Antibody Fv design against a Streptomycetaceae anti-sigma factor antagonist

Target, an anti-sigma factor antagonist from Streptomycetaceae: MTQISPSHIDPSSRATLTTARIGSVLVLRLAGELDLASGTILDEASATDASMIVFDLSRLDFCDSTGLNILLRLRLDAERRGIPVHVAAAPRQVARLLEITGAAQIFPMHDSVETAMSTLSGEQG

Starting heavy and light chains, each numbered sequentially: VH: EVKLLESGGGLVQPGGSLKLSCAASGFTFSDYWMNWVRQAPGKGLEWIGEISRDSAFINYTPSLKDKFIISRDNAKNTLYLQMIKVRSEDTALYYCVRDTPGLEALYSWGQGTLVTVSA VL: QAVVTQESALTTSPGETVTLTCRSSTGAMTRRRYVNWVQEKPDHLFTGLIGGMNNRLPGVPARFSGSLIGDKAALTITGAQTEDEAIYFCALALPFHMVFGGGTKLTVL

Computed backbone of the complex, before any changes:
């Protein structure tokens, strides 16, 4: 049973955000173009009582260094609260940015949200 | 001078397997994403897939995903393409292509290695 | 599935300006949807010309330029030369793969 929160949409941004909670996991689905115009898109996605946050990037068409910084800021805040942040389904353009900048060493990377969630399946060591 | 030399092509029967190699020289191989592209006789180009510098990202054309395995050995400056259960439609020239980081540009190409799948 | 369409053939003369186009079935081209241009000369001699829609790659003559014209990617050769006779492919970078157009045979007479 998945509950979808209303999208947070910055009127000046080409990117959109859809949130979903799947069990103890918060899924943040980004779509469109994540850039300078998207500066407030994650403001409402404050850390909550979650076992992990997963960025679902499968619908993201573009991300530049400003967009990446938006993701990194949320990661920093969440991890200070003990909530790990994973990336799922990064498109090729985004994957290249993550790799060139070294951010792929920071985020655990997965092919899908399902795969990212499987890191919590069953027992935690 | 950038050089990409494909090898391992030849005649193979349907259902067989083949592993192609691409020897790279003239640049720091581990700094570049690498690609495989093919051209069947009388046809245009088909992108097969790509591999990141440390193999953390590997992408394939969806219809080819289960037919090919791309890998690399940075210590040997070599890119590989494993072909699985080949079919006649896999007959093509297979090209090794160096990417330009940040631009996704298919800049430097090898001369290709021919794979012929014949009953 | 995306289909990338190019003119099958174009003819020009030395000194003329010619424009090759590249259109995607899945929507309009933009600066942020990367398009690459690749030249094929005989026999199967490939080289990249343009990356990222409009960035000329090293060693590519200045007469080659990439642009966005309406909803199409375009390769323009300003002052075509006889050695520009070749097949030109565009490649559209999609979120999880890349798709080539069918190629344009350019004849320079």
């Amino acid at each position: 049973m998945t509950q979808i929160s209303p999208s947070h949409i910055d009127p000046s941004s080409r990117a959109t955000l859809t949130t979903a909670r799947i069990g103890s996991v918060l899924v943040l689905r980004l779509a469109g173009e994540l850039d300078l115009a998207s500066g407030t898109i994650l403001d409402e996605a404050s850390a909550t009582d979650a076992s992990m946050i997963v960025f679902d990037l499968s619908r993201l068409d573009f991300c530049d260094s400003t967009g990446l910084n938006i993701l990194l800021r949320l990661r920093l805040d969440a991890e200070r609260r003990g909530i790990p942040v994973h990336v799922a389904a990064a498109p090729r353009q985004v994957a290249r940015l993550l790799e060139i900048t070294g951010a792929a060493q920071i985020f655990p990377m997965h092919d899908s949200v399902e795969t990212a969630m499987s890191t919590l399946s069953g027992e935690q060591g | 001078e950038v050089k990409l030399l494909e090898s391992g092509g030849g005649l193979v029967q349907p259902g067989g397997s083949l592993k192609l190699s691409c020897a790279a020289s003239g640049f720091t191989f581990s700094d570049y994403w690498m690609n495989w592209v093919r051209q069947a006789p009388g046809k245009g180009l088909e992108w097969i897939g790509e591999i990141s510098r440390d193999s953390a990202f590997i992408n394939y054309t969806p219809s080819l995903k289960d037919k090919f395995i791309i890998s690399r050995d940075n210590a040997k400056n070599t890119l590989y393409l494993q072909m699985i259960k080949v079919r006649s439609e896999d007959t093509a020239l297979y090209y090794c292509v160096r990417d330009t980081p940040g631009l996704e540009a298919l800049y430097s190409w090898g001369q290709g290695t021919l794979v012929t799948v014949s009953a | 599935q995306a289909v990338v369409t190019q003119e099958s053939a174009l003819t020009t003369s030395p000194g003329e300006t010619v424009t090759l186009t590249c259109r995607s079935s899945t929507g309009a081209m933009t600066r942020r949807r990367y398009v690459n241009w690749v030249q094929e000369k005989p026999d199967h001699l490939f080289t990249g010309l343009i990356g990222g829609m409009n960035n000329r790659l090293p060693g590519v003559p200045a007469r080659f330029s990439g642009s966005l014209i309406g909803d199409k990617a375009a390769l323009t050769i300003t002052g075509a030369q006889t050695e520009d006779e070749a097949i030109y492919f565009c490649a559209l970078a999609l979120p999880f793969h890349m798709v080539f157009g069918g190629g344009t045979k350019l004849t320079v007479l």

All structures and binding outcomes here are computed predictions, and none has been measured.

Variant 1. Grafting light R32→Y onto the starting design loosens its predicted grip on the target. In CDR-L1, the arginine forms salt bridges with target E33 and D35 and rests against target F62. Tyrosine lies against E33 and F62 but has no charge to offer the acids, which may be the cost in this setting. The parent sequence stays as it is.

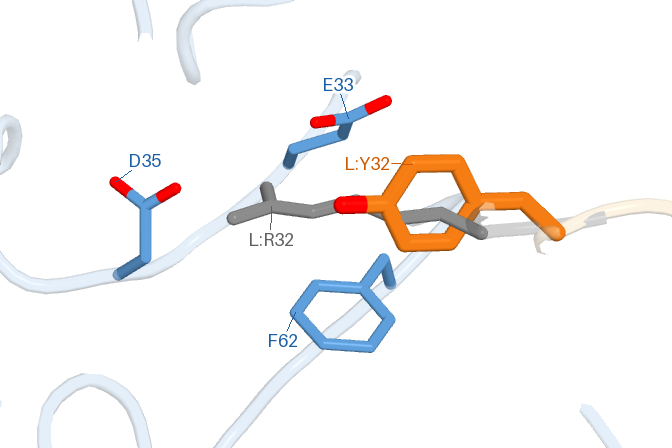
Light R32→Y beside target E33, D35 and F62, with the old side chain gray, the new one orange and target residues blue. Dashes in these pictures mark polar contacts in a single prediction; some don't hold up in repeat predictions, and the text doesn't count them.

Variant 2. The heavy D99→P mutant looks like a step backward in the predictions. This CDR-H3 aspartate pairs with target R96, whereas proline makes no lasting contact. Light R32 also loses its salt bridge to target D35, and light L94 its backbone hydrogen bond to target R92. Both the missing charge and proline's constrained backbone could contribute. The change is dropped.

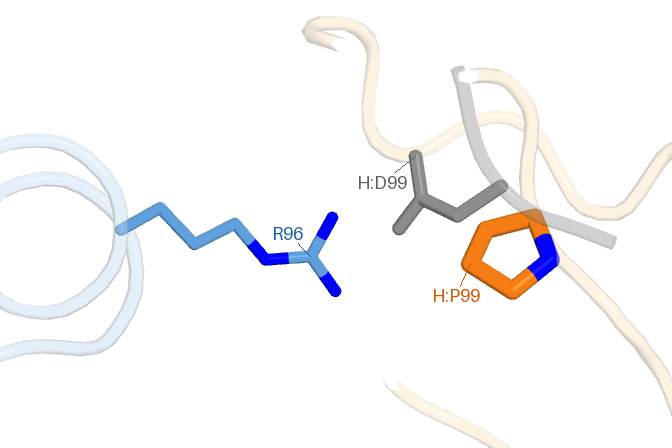
Heavy D99→P with target R96.

Variant 3. With heavy A56→I in place, the binder is predicted to bind more tightly. Alanine at this CDR-H2 position has no consistent contact, but isoleucine reaches target M109, beside the surface heavy F57 already covers. The added hydrophobic packing probably helps. CDR-L1 also rearranges: light R31 engages target E33 and F62, while light R32 trades target D35 for D61. This becomes the parent sequence.

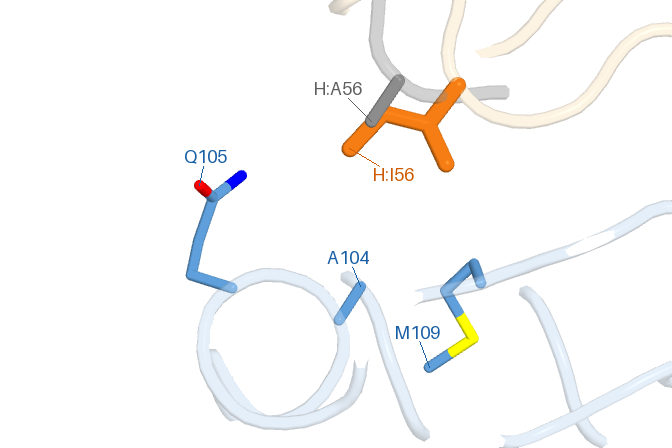
Heavy A56→I with target A104, Q105 and M109.

Variant 4. Putting heavy E104→F into the parent sequence weakens its modelled hold. The CDR-H3 glutamate forms a salt bridge with target R96. Phenylalanine spreads over target R92, Q93 and R96 but cannot balance the arginines' charge, suggesting that an acid is worth more here than extra surface. Light H97 gains a backbone hydrogen bond to target R92, while the newly gained CDR-L1 contacts disappear. Glutamate is retained.

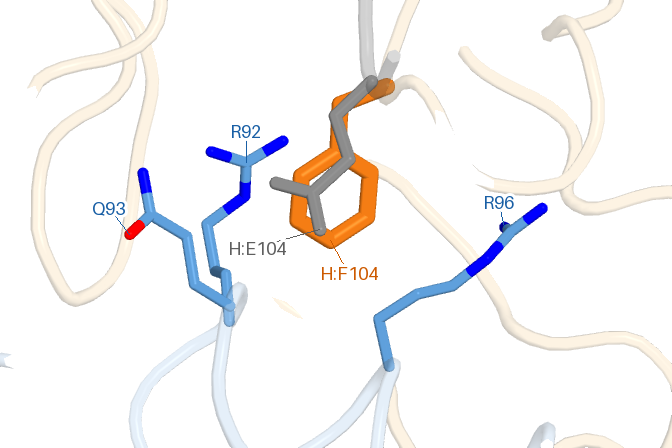
Heavy E104→F with target R92, Q93 and R96.

Variant 5. The heavy D54→S mutant looks like a computed improvement. The CDR-H2 aspartate hydrogen-bonds to target Q105 but sits close to target E99, another negative charge. With serine, the backbone at this position hydrogen-bonds to target E99, and nearby heavy S52 bonds to it too. Relief of charge repulsion likely lets the loop settle around the glutamate. The change is carried forward.

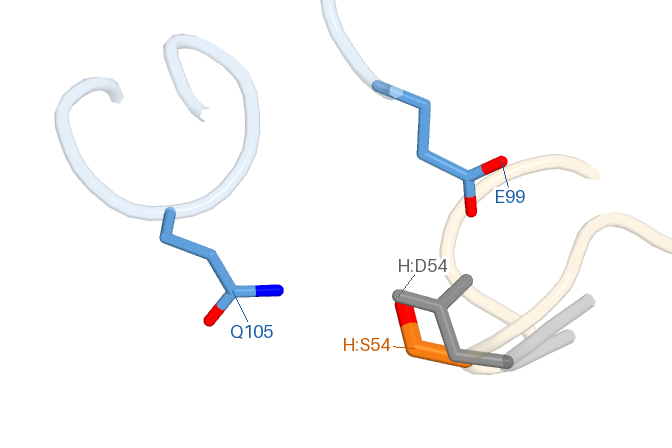
Heavy D54→S with target E99 and Q105.

Variant 6. Once heavy D99→E and light A93→S are introduced, the binder is expected to bind more tightly. The longer heavy-chain acid keeps the salt bridge to target R96. In CDR-L3, alanine only grazes target R92 and Q93, while serine hydrogen-bonds to R92. Heavy N59 and the light H97 backbone also pick up contacts with that arginine. A better-enclosed R92 is a plausible explanation, but neither change can be credited alone. Both join the parent sequence.

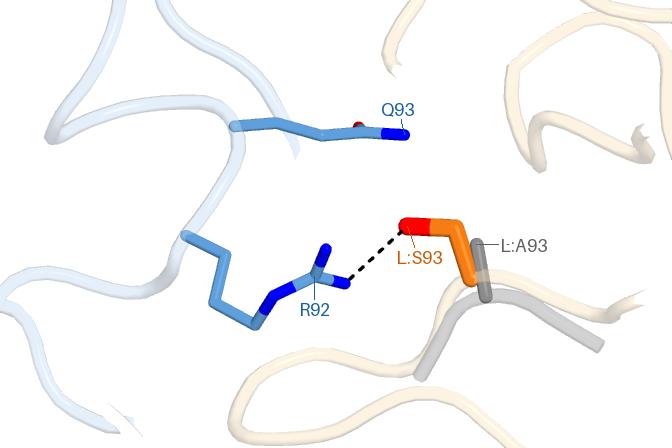
Light A93→S with target R92 and Q93.

Variant 7. Grafting light Y34→I onto the parent sequence leaves its predicted grip about the same. The CDR-L1 tyrosine just brushes target Q93, and isoleucine fits against it more closely. Nonpolar contact with this polar side chain seems to add little. Tyrosine stays.

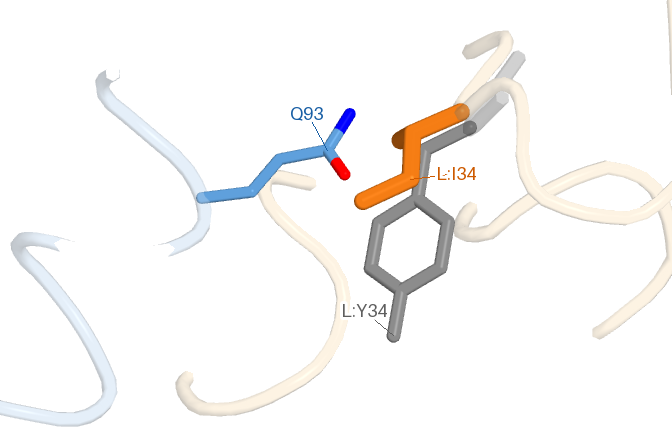
Light Y34→I with target Q93.

Variant 8. The light R32→W mutant looks like a wash in the models. Tryptophan gives up the salt bridge to target E33 but preserves the packing against target E33 and F62, along with a backbone hydrogen bond to target Q93. The large ring may compensate for the charge, or the charge may matter less here than in variant 1, where arginine also reached target D35. The change is not kept.

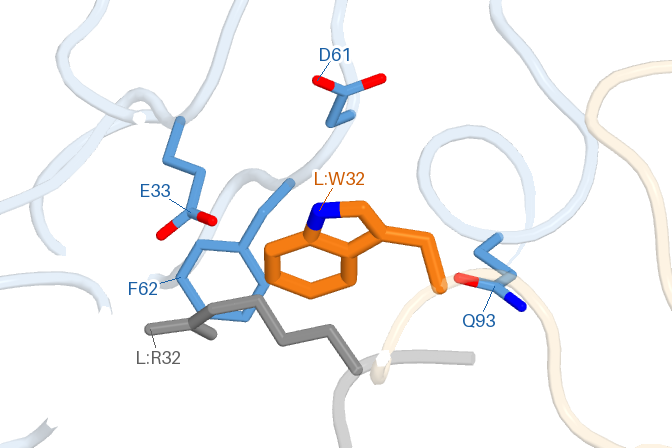
Light R32→W with target E33, D61, F62 and Q93.

Variant 9. With heavy E99→Q and light R31→I, the binder is predicted to bind more loosely. Glutamine reduces the salt bridge with target R96 to a hydrogen bond, although heavy E104 now pairs with that arginine. Neither residue at light 31 has a stable contact in this background. Losing the acid is the likelier cause, in line with variant 2, but the changes are not tested separately. Both are dropped.

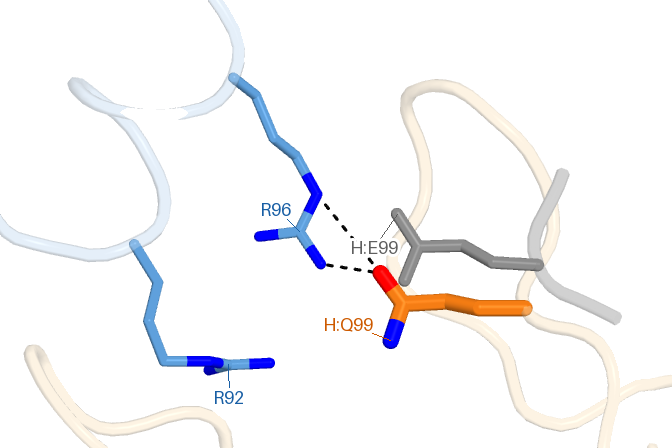
Heavy E99→Q with target R92 and R96.

Variant 10. Introducing light F96→L loosens the computed grip. The CDR-L3 phenylalanine lies across target loop residues S58, A89, A90 and P91. Leucine loses that footprint and only skims target R92. Hydrophobicity alone appears insufficient, since this surface seems to need the reach and flat face of the ring. Phenylalanine stays.

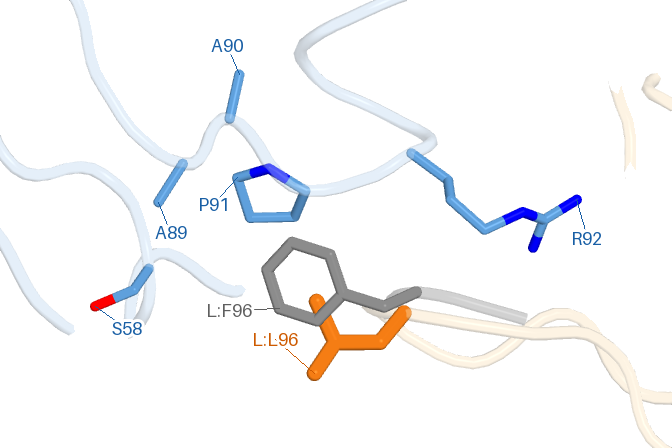
Light F96→L with target S58, A89, A90, P91 and R92.

Variant 11. The mutant carrying heavy R53→L and light L94→P looks like a predicted setback. In CDR-H2, leucine keeps the packing and its own backbone hydrogen bond to target E99, but loses arginine's salt bridge and side-chain hydrogen bond. In CDR-L3, proline loses the backbone hydrogen bond to target R92. Heavy W33 and N59 also lose packing on target E99 and R92 respectively, though heavy F57 gains some on E99. Either change could be responsible, and neither is kept.

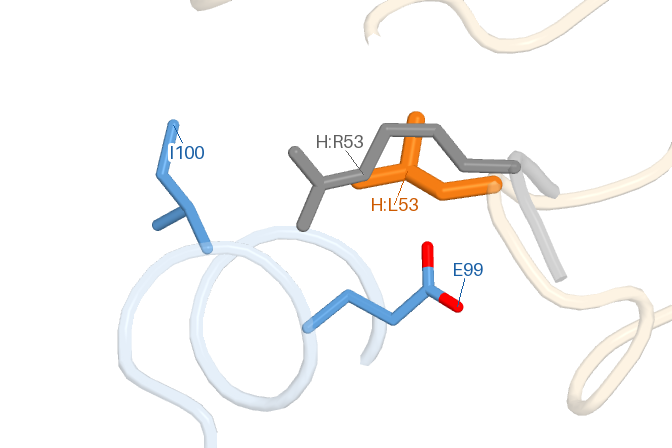
Heavy R53→L with target E99 and I100.

Variant 12. With heavy R53→A and light R32→Y, the binder is expected to bind about as before. Alanine retains only a backbone hydrogen bond to target E99. Tyrosine leaves target E33 and F62 for D61, keeping the backbone bond to target Q93. New hydrogen bonds from heavy S54 to target E99 and from heavy E104 to target Q93 may offset the lost salt bridges. Neither arginine seems indispensable in this background, which casts some suspicion on the proline in variant 11. The parent sequence is unchanged.

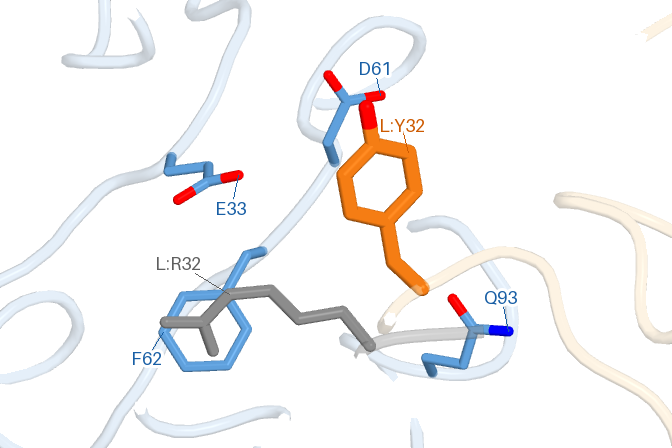
Light R32→Y with target E33, D61, F62 and Q93.

Variant 13. Grafting light Y34→H and light L94→Q onto the parent sequence leaves its modelled grip essentially unchanged. Histidine, like tyrosine, hardly meets target Q93. Glutamine preserves the hydrogen bond to target R92, which comes from the backbone and so plausibly survives side-chain changes that leave the loop's shape alone. Neither change is carried forward.

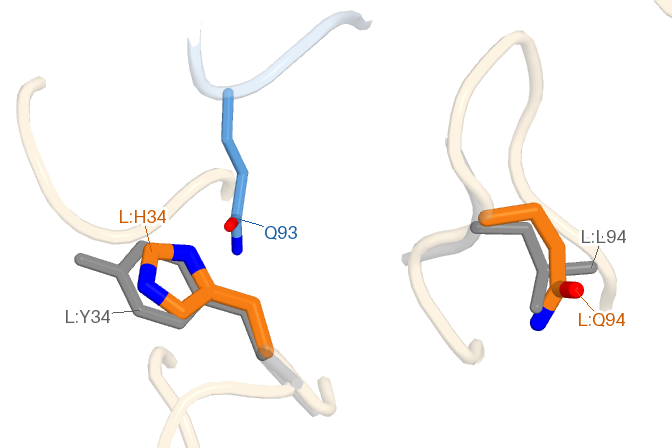
Light L94→Q and light Y34→H with target Q93.

Variant 14. The heavy E104→D mutant looks roughly even with the parent sequence in the predictions. Aspartate keeps the salt bridge that glutamate now makes with target R92, and its packing shifts from target R96 to R92. Light R31 takes over target E33 and F62 from light R32, which bonds to the target S58 backbone instead. Together with variant 4, this suggests that charge matters more than length here. Glutamate stays.

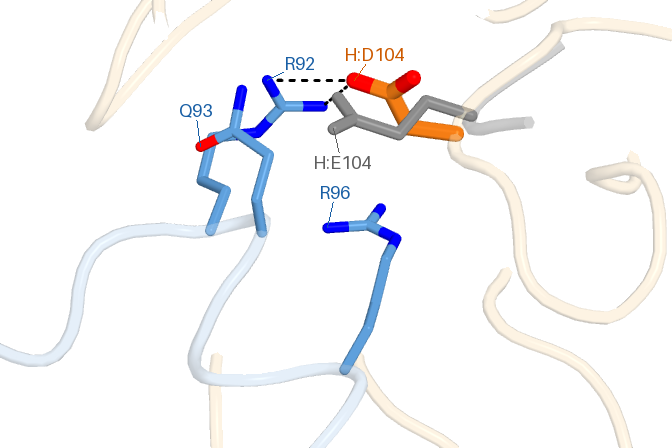
Heavy E104→D with target R92, Q93 and R96.

Variant 15. With light Y34→K in place, the binder is predicted to bind much as before. Lysine, like tyrosine, makes only glancing contact with target Q93. The similar outcomes with isoleucine and histidine suggest that this position contributes little. The change is not kept.

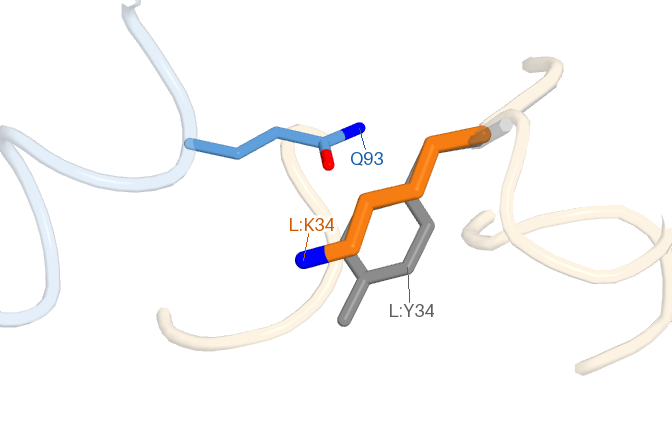
Light Y34→K with target Q93.

The best design is variant 6, which carries heavy D54→S, heavy A56→I, heavy D99→E and light A93→S. It is predicted to bind far better than the starting design, and its interface is modelled with confidence.

Final sequences: VH: EVKLLESGGGLVQPGGSLKLSCAASGFTFSDYWMNWVRQAPGKGLEWIGEISRSSIFINYTPSLKDKFIISRDNAKNTLYLQMIKVRSEDTALYYCVRETPGLEALYSWGQGTLVTVSA VL: QAVVTQESALTTSPGETVTLTCRSSTGAMTRRRYVNWVQEKPDHLFTGLIGGMNNRLPGVPARFSGSLIGDKAALTITGAQTEDEAIYFCALSLPFHMVFGGGTKLTVL

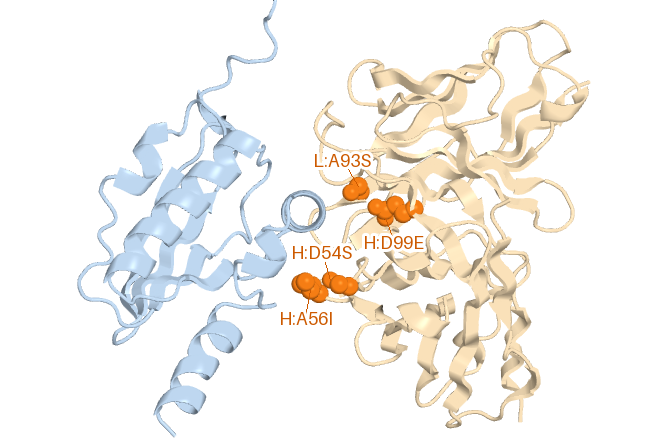
The final complex, with the target pale blue, the binder pale orange and side chains that differ from the start as orange spheres.

The predictions favor a binder that meets the helical target residues R92 and R96 with acids at heavy 50, 99 and 104, supported by hydrogen bonds to R92 from light S93 and the CDR-L3 backbone. Around target E99, they favor hydrogen-bonding partners, including heavy W33 and a small neutral residue at heavy 54. On either side they favor nonpolar packing: heavy I56 and F57 against target A104 and M109, and an aromatic ring at light 96 across target S58 and A89 to P91.

Light 34 is permissive, and the arginines at light 32 and heavy 53 appear replaceable in some combinations, though without predicted gain. The changes to avoid are an acid beside target E99, loss of the negative charge at heavy 99 or 104, a smaller aliphatic side chain at light 96 and, less certainly, proline at light 94.